The target is a DUF4286 family protein from Muribaculaceae.

Target sequence: MILVNTTFLVESGLEGEWTVWAHTVYIPTAVSAGYRHPLLMRVFSQEDNGGTTYALQIQCDGMPEASDWLDKLQPVLLDEINRRWGQHVLHFTTMMEEVERV

Starting minibinder sequence: GNTIIAREKFPSKKELEEAAKVTEKNFKEMPKEIGAEGKMKAEIKKEGKTLEARIEIKDNKLLPKVLAKVFKNMPEADIVIEVPGYQ

Folding the sequences together gives this model.
Amino acid sequence: MILVNTTFLVESGLEGEWTVWAHTVYIPTAVSAGYRHPLLMRVFSQEDNGGTTYALQIQCDGMPEASDWLDKLQPVLLDEINRRWGQHVLHFTTMMEEVERV
Amino acid sequence: GNTIIAREKFPSKKELEEAAKVTEKNFKEMPKEIGAEGKMKAEIKKEGKTLEARIEIKDNKLLPKVLAKVFKNMPEADIVIEVPGYQ
């Protein structure tokens, strides 16, 4: 299992409109395309940066599915986030592989 | 399948009419442009000062291209994606 995590740094005052967009556009797009178990979580920060940090995660069976997300669908969503909010919503994506239990 | 609903409000009916003409043309041409003829349906409605687009798609592989067109043609719209069985 590959977990694709995108961290969003959302400037103070924009949390409401950004989370609504994430729930009405970003996450339903992922579900519509067949990606599993989308989670939007708030990340507790050690420092007050004047904003809120979120982790938005999807689960992929393997690298081919994760690569399709990163290369084909997520760019459309991230480009729109950049257009709407610019530097007020920053993001970066990390892929993680589940370490199998024995 | 899946439905994209975009609603954009305009300051005046004149601005609505100008935007509607461009958007209606672009969404009528979109299936041919992205190779989706027979795989999608787009309807445009004008209600007061609001332009509403409702786009139904049958193949989720169309999402990247359809979303890009919606974002470009209705840049200030409130967008909702409806997925059967998800909500």

All structures and binding outcomes here were predicted by a computer model, and none was measured in an experiment.

The first trial was E76T, in a binder loop where Glu76 formed a salt bridge with the target's Arg83. Computed binding stayed about level, so the starting design remained the current lead. Thr76 found no lasting contact with the target. Since removing the charge pair made so little difference, it was probably contributing little, as is common for salt bridges exposed to water.

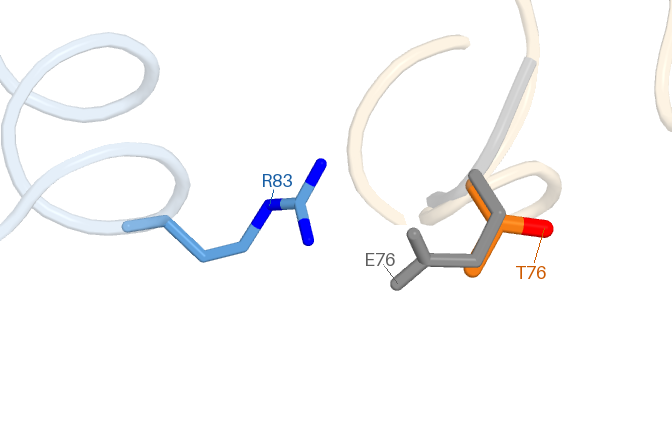
E76T next to the target's Arg83, with the old side chain in gray, the new one in orange and the target in blue. Here and below, any dashes link polar atoms that lie close in one sampled model; a bond that most other predictions lack is treated as absent in the text.

Trial 2 made the swap I79V in the binder's fourth strand, where Ile79 rested against the target's Val25. The two designs were about even by the score, and the swap was not kept. Val79 still reached Val25, and the binder's Tyr86 picked up a contact with the target's Pro28. Both isoleucine and valine are branched, hydrophobic and comfortable in strands, so the extra carbon seemed dispensable.

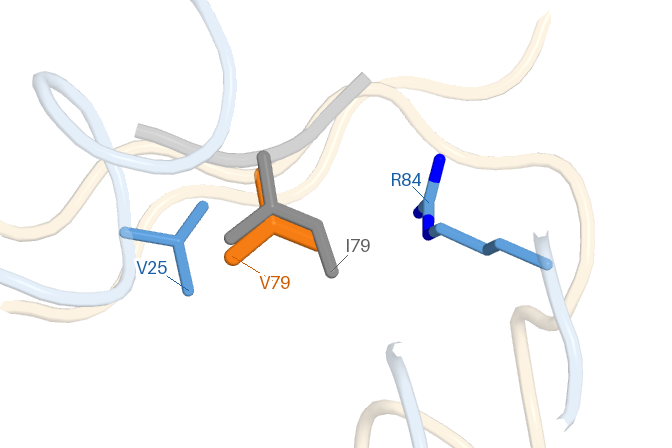
I79V with the target's Val25 and Arg84.

Trial 3 tested N60F in the binder's second helix. Asn60 hydrogen-bonded to the target backbone at Ser32 and Ala33 and also leaned on Ala33. The variant was inferior by the score and was dropped. Phe60 held on to the Ala33 contact but could not make the hydrogen bonds. A rigid aromatic ring may have been an awkward fit against these small residues and their backbone.

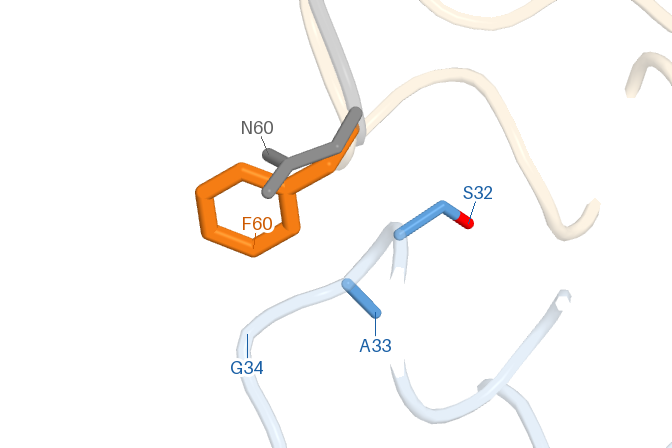
N60F beside the target's Ser32, Ala33 and Gly34.

In trial 4 the swap was A77Q, at a binder loop residue whose backbone hydrogen-bonded to the target's Arg84. Computed binding went down sharply. Gln77 preserved that bond and added another to Arg84, while the salt bridge between binder Glu76 and target Arg83 disappeared. Trial 1 had suggested that the bridge was expendable, so the contacts do not account for the drop. Perhaps the longer side chain strained the loop.

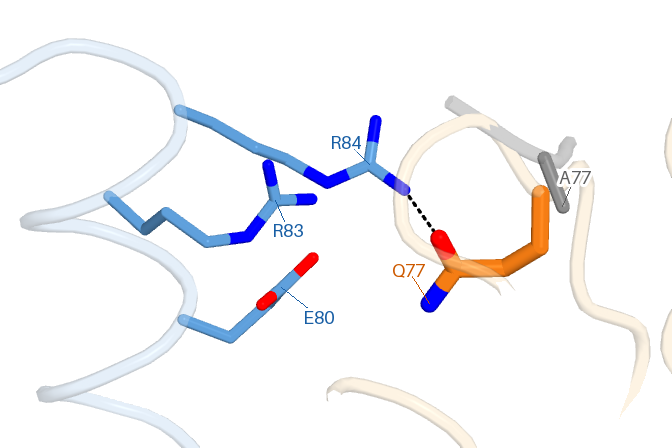
A77Q near the target's Glu80, Arg83 and Arg84.

Trial 5 returned to the binder's second helix with L67Y, replacing a leucine that lay against the target's Thr29. By the score, the result was far inferior to the current lead. The model could not place this binder with confidence, so no new contacts could be trusted. One plausible reading is that a longer, stiffer side chain with a polar tip did not fit the space that leucine filled.

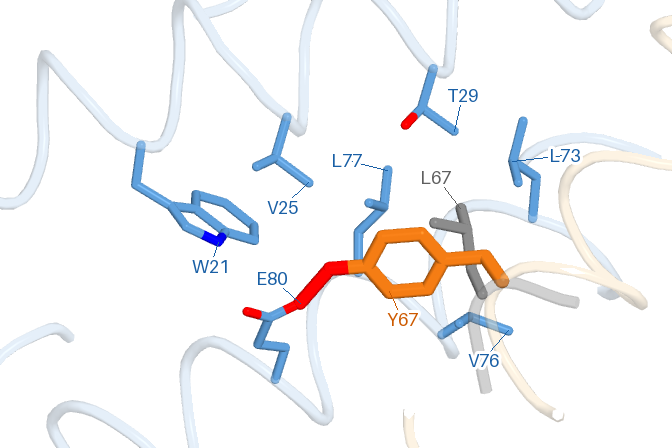
L67Y among target residues including Trp21, Val25, Thr29, Leu73 and Val76.

Trial 6 was L63F, one turn earlier on the same helix, where Leu63 sat against the target's Ser32 and Ala33. Computed binding went down, and leucine stayed. Phe63 touched Thr29 and Ser32 instead, and the binder's Leu67 and Ala68 both came into contact with the target's Val76. Those additions suggest that the helix shifted to make room for the ring and ended up less well seated.

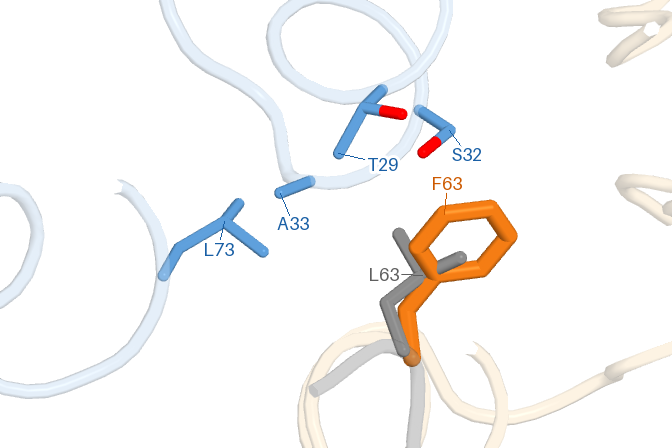
L63F with the target's Thr29, Ser32, Ala33 and Leu73.

Trial 7 changed the neighboring binder residue with P64E. Pro64 had been in contact with the target's Lys72 and Leu73. Computed binding hardly moved, and the current lead stood. Glu64 touched only Lys72, without forming a salt bridge. The binder's Leu63 left Ala33 for the target's Thr29 and Leu73, and its Glu76 lost the bridge to Arg83. The gains and losses may have roughly cancelled, and proline itself did not appear essential.

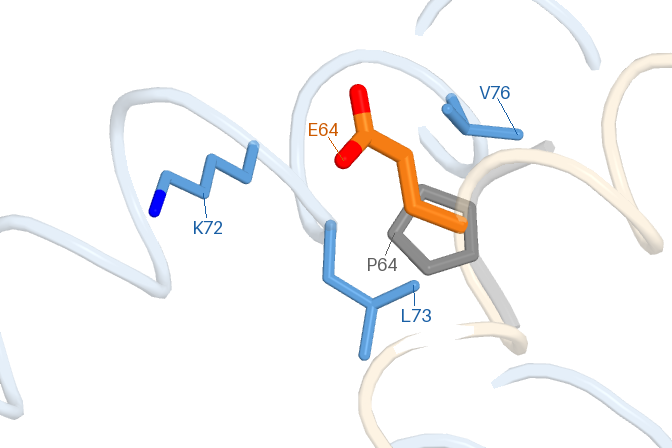
P64E facing the target's Lys72, Leu73 and Val76.

Trial 8 moved to the binder's first strand with N2Y, where Asn2 touched the target's Ser32. This design was markedly inferior by the score. Tyr2 kept the contact and even added a hydrogen bond to the Ser32 backbone, so the contacts leave the outcome unexplained. The large ring may have crowded a spot that the binder's Asn60, Leu63 and Val83 also approached.

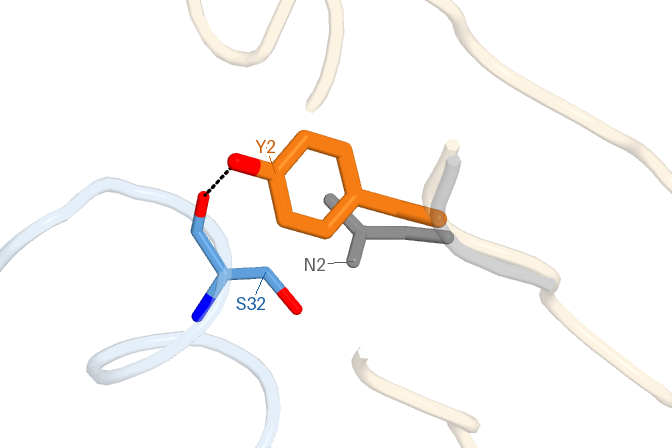
N2Y beside the target's Ser32.

Trial 9 tried A77K, again replacing the binder alanine whose backbone bonded to the target's Arg84. Computed binding fell a long way. The backbone bond survived, and the binder's Leu67 gained a contact with the target's Val76. A positive charge near the target's Arg83 and Arg84 could be unwelcome, but neutral glutamine had also done badly here. The simpler inference is that this loop position needed a small side chain.

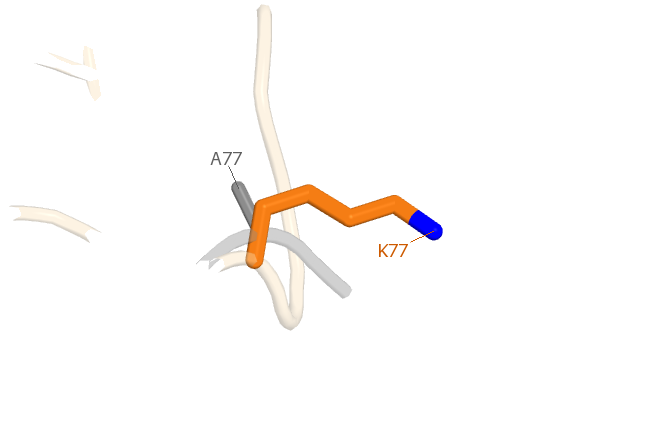
A77K, with no target residue close enough to be drawn.

Trial 10 was I81V, in the binder's fourth strand. Ile81 made a backbone-to-backbone hydrogen bond with the target's Thr24, and it lay against Val25, Pro28 and Thr29. The variant was superior by the score and became the current lead. Val81 retained the backbone bond and the contacts with Val25 and Pro28, but no longer reached Thr29. The strand may have settled more comfortably with valine's shape, though the contacts alone do not show why.

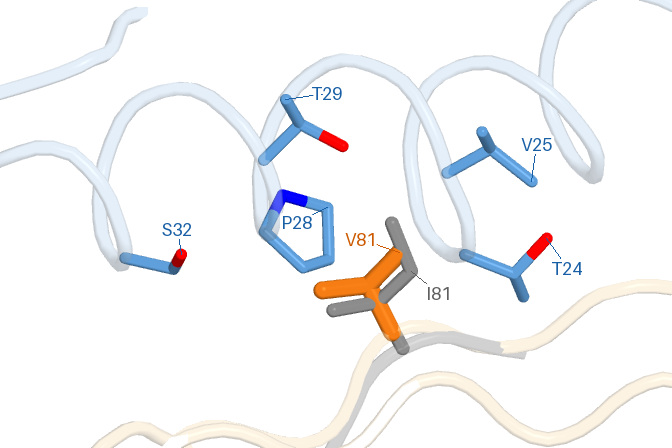
I81V with the target's Thr24, Val25, Pro28, Thr29 and Ser32.

Trial 11 applied V81T to this new lead, replacing the valine that bonded to the target's Thr24 through its backbone and touched Val25 and Pro28. Computed binding went down, so valine was retained. Thr81 kept the backbone bond and Pro28, lost Val25, and both touched and hydrogen-bonded to Thr29. Threonine is nearly valine's shape, with a hydroxyl in place of a methyl. In so small a side chain, the new bond may not have repaid the lost nonpolar surface.

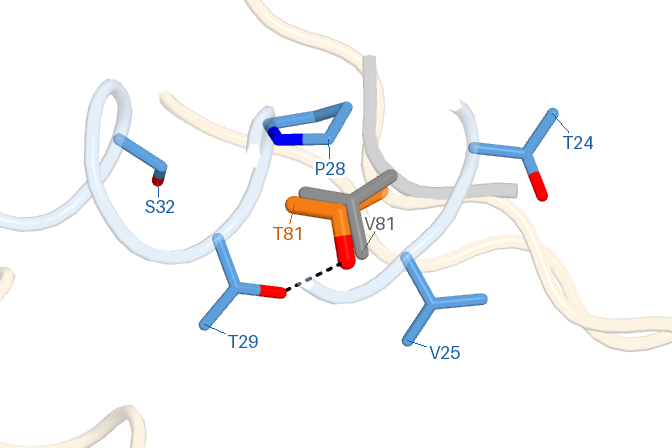
V81T with the target's Thr24, Val25, Pro28 and Thr29.

In trial 12, L63A shortened the binder side chain that met the target's Ser32 and Ala33. The design came out inferior by the score. Ala63 had no persistent target contact. Elsewhere the binder's Ile79 gained a backbone hydrogen bond to the target's Thr24, and its Tyr86 reached Pro28, but these did not make up the difference. Alanine probably left a gap, whereas phenylalanine had probably overfilled the site.

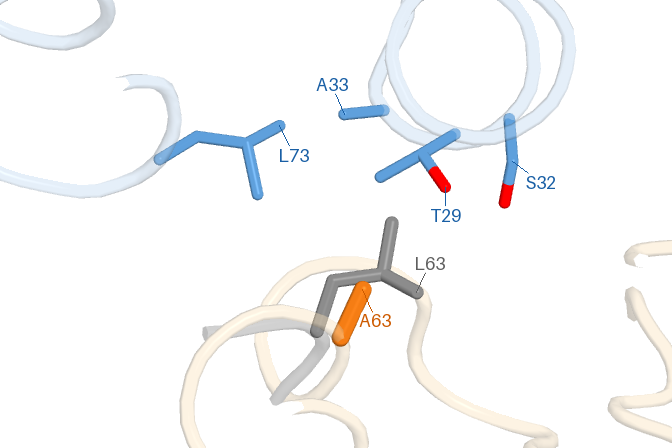
L63A opposite the target's Thr29, Ser32, Ala33 and Leu73.

Trial 13 was N60M. In the current lead, the binder's Asn60 touched the target's Ala33 and hydrogen-bonded to its backbone. The score showed no real change, and asparagine was kept. Met60 rested on Ser32, while the binder's Leu63 moved from Ser32 and Ala33 to the target's Thr29 and Leu73. Methionine gave up the hydrogen bond without a clear penalty, which suggests that phenylalanine's trouble had more to do with bulk and rigidity than with lost bonding.

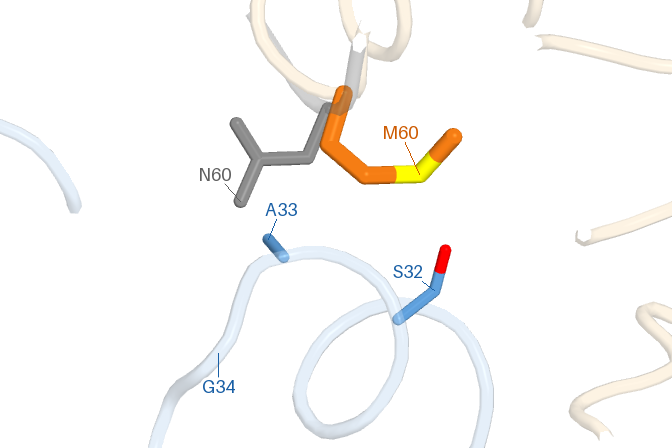
N60M beside the target's Ser32, Ala33 and Gly34.

Trial 14 introduced L63K, putting a charged residue where the binder's leucine lay on the target's Ser32 and Ala33. Computed binding went down steeply. The binder adopted a different pose, in which Lys63 formed a salt bridge with the target's Glu80. The original site was probably a poor home for a charge, and the new bridge belonged to an arrangement that was predicted to be much less favorable.

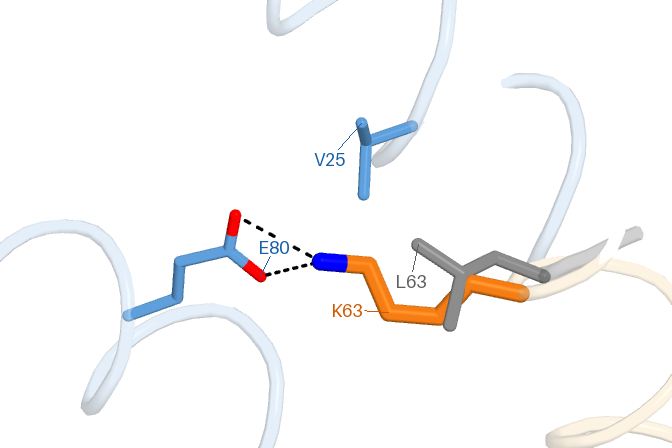
L63K with the target's Val25 and Glu80, showing the old binder laid onto the new pose.

Trial 15 repeated I79V, now in the design carrying Val81, where the binder's Ile79 still touched the target's Val25. It was again on a par with the current lead by the score and was not carried forward. Val79 maintained the same contact. The matching result in both backgrounds supported the idea that either branched hydrophobic residue could serve here.

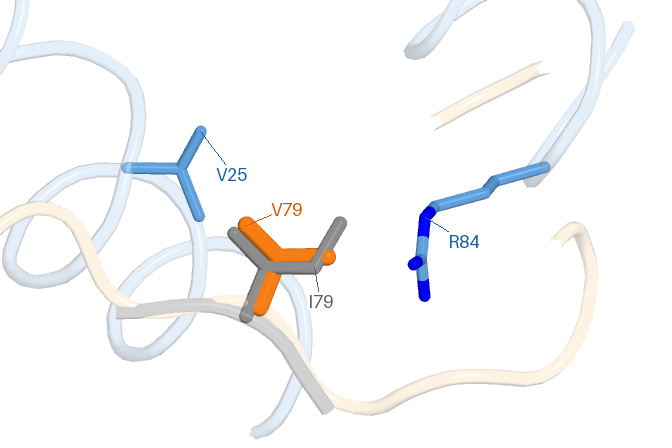
I79V in the Val81 design, with the target's Val25 and Arg84.

Trial 16 made the swap F71N in the binder's second helix, where Phe71 spanned the target's Val25, Val76 and Glu80. The variant was greatly inferior by the score, and the model found no reliable placement for it. The ring had covered nonpolar surface on separate stretches of target helix. A short, polar asparagine could hardly do that job, so the swap likely removed a hydrophobic anchor.

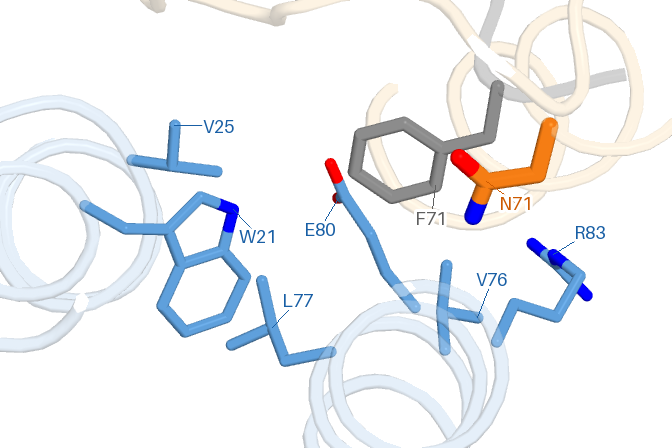
F71N among target residues including Trp21, Val25, Val76 and Glu80.

Trial 17 was Q87N, at the binder's C-terminus, where Gln87 had no consistent contact with the target. Computed binding went up, and this design, with Val81 and Asn87, became the current lead. Asn87 only grazed the target's Pro28, but the binder's Tyr86 now lay against that proline and its Ile79 gained a backbone hydrogen bond to Thr24. The shorter side chain may have let the tail sit closer. That is uncertain, since both contacts had also appeared with L63A, which lost ground.

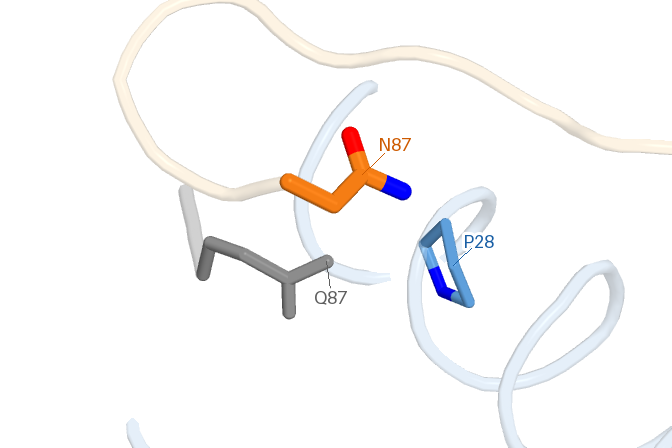
Q87N near the target's Pro28.

Trial 18 tested V81H on that lead. The binder's Val81 still had its backbone bond to the target's Thr24 and its contacts with Val25 and Pro28. The histidine version was superior by the score and took over as the current lead. His81 kept the backbone bond and Pro28, gave up Val25, and added packing and a hydrogen bond with Thr29. The binder's Asn60 also gained a hydrogen bond to the target's Ser32, while its Asn2 stopped packing there. Threonine at 81 had made the same direct contacts and fared worse than valine, so the Thr29 bond alone was no explanation. The flat imidazole ring may have covered Pro28 and Thr29 better while also supplying a polar partner.

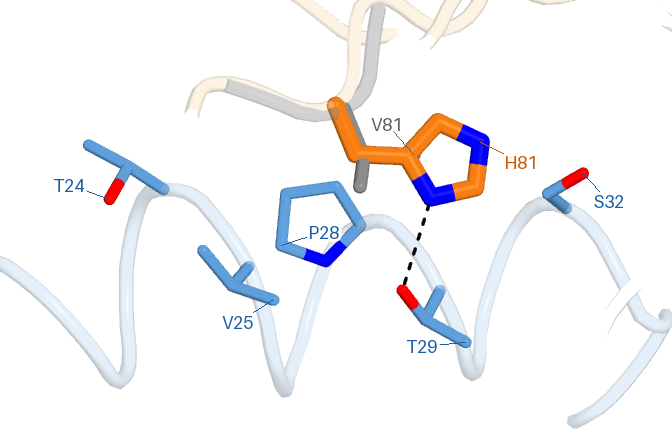
V81H with the target's Thr24, Val25, Pro28, Thr29 and Ser32.

Trial 19 was L63Y, replacing the binder leucine that continued to sit on the target's Ser32 and Ala33. Computed binding went down heavily, and the swap was discarded. The model produced no trustworthy complex. Tyrosine combines phenylalanine's bulk with a polar tip, and given the earlier results for phenylalanine and lysine, both features were probably unwelcome.

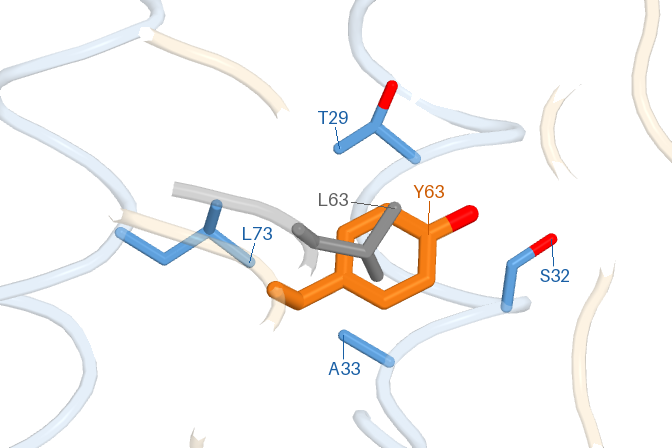
L63Y with the target's Thr29, Ser32, Ala33 and Leu73.

The best design overall was the one from trial 18, which differed from the start by I81H, reached by way of valine, and Q87N. It was far superior to the starting design by the score, and its interface was predicted with confidence.

Final sequence: GNTIIAREKFPSKKELEEAAKVTEKNFKEMPKEIGAEGKMKAEIKKEGKTLEARIEIKDNKLLPKVLAKVFKNMPEADIVHEVPGYN

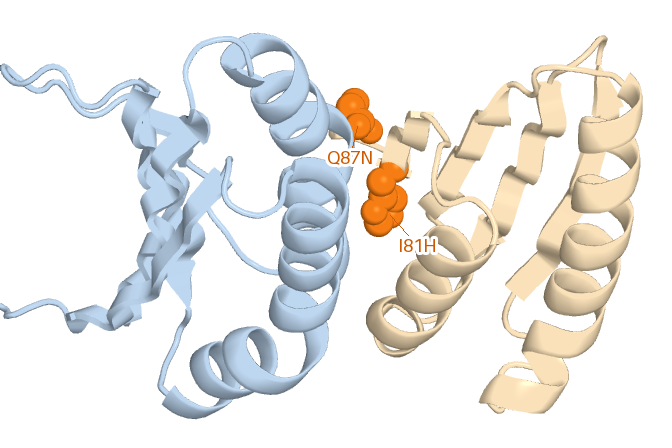
The final complex, with the target in pale blue, the binder in pale orange and the side chains that differ from the start as orange spheres.

For this target, the predictions favored a binder helix with well-fitted hydrophobic side chains. That meant Leu63 against the target's Ser32 and Ala33, Leu67 against Thr29, and Phe71 against Trp21, Val76 and Glu80 in the final model. Position 63 preferred leucine over every smaller, aromatic or charged replacement tried, while tyrosine at 67 and asparagine at 71 each cost the binder its confident placement.

The binder's fourth strand supplied the other main contact surface, with backbone hydrogen bonds to the target's Thr24. The predictions favored isoleucine or valine at 79, against Val25, and histidine at 81, over Pro28 and Thr29. In the tail, Asn87 was preferred to glutamine. The binder's Val83 and Tyr86 also contacted the target but were never varied.

At the edges, the predictions favored a small alanine at binder position 77, whose backbone bonded to the target's Arg84, and disfavored aromatic rings at 2 and 60, near Ser32. Binder positions 64 and 76 tolerated their swaps, as did 60 with flexible methionine. An added hydrogen bond or salt bridge was a poor guide by itself, since several variants gained one while their computed binding fell.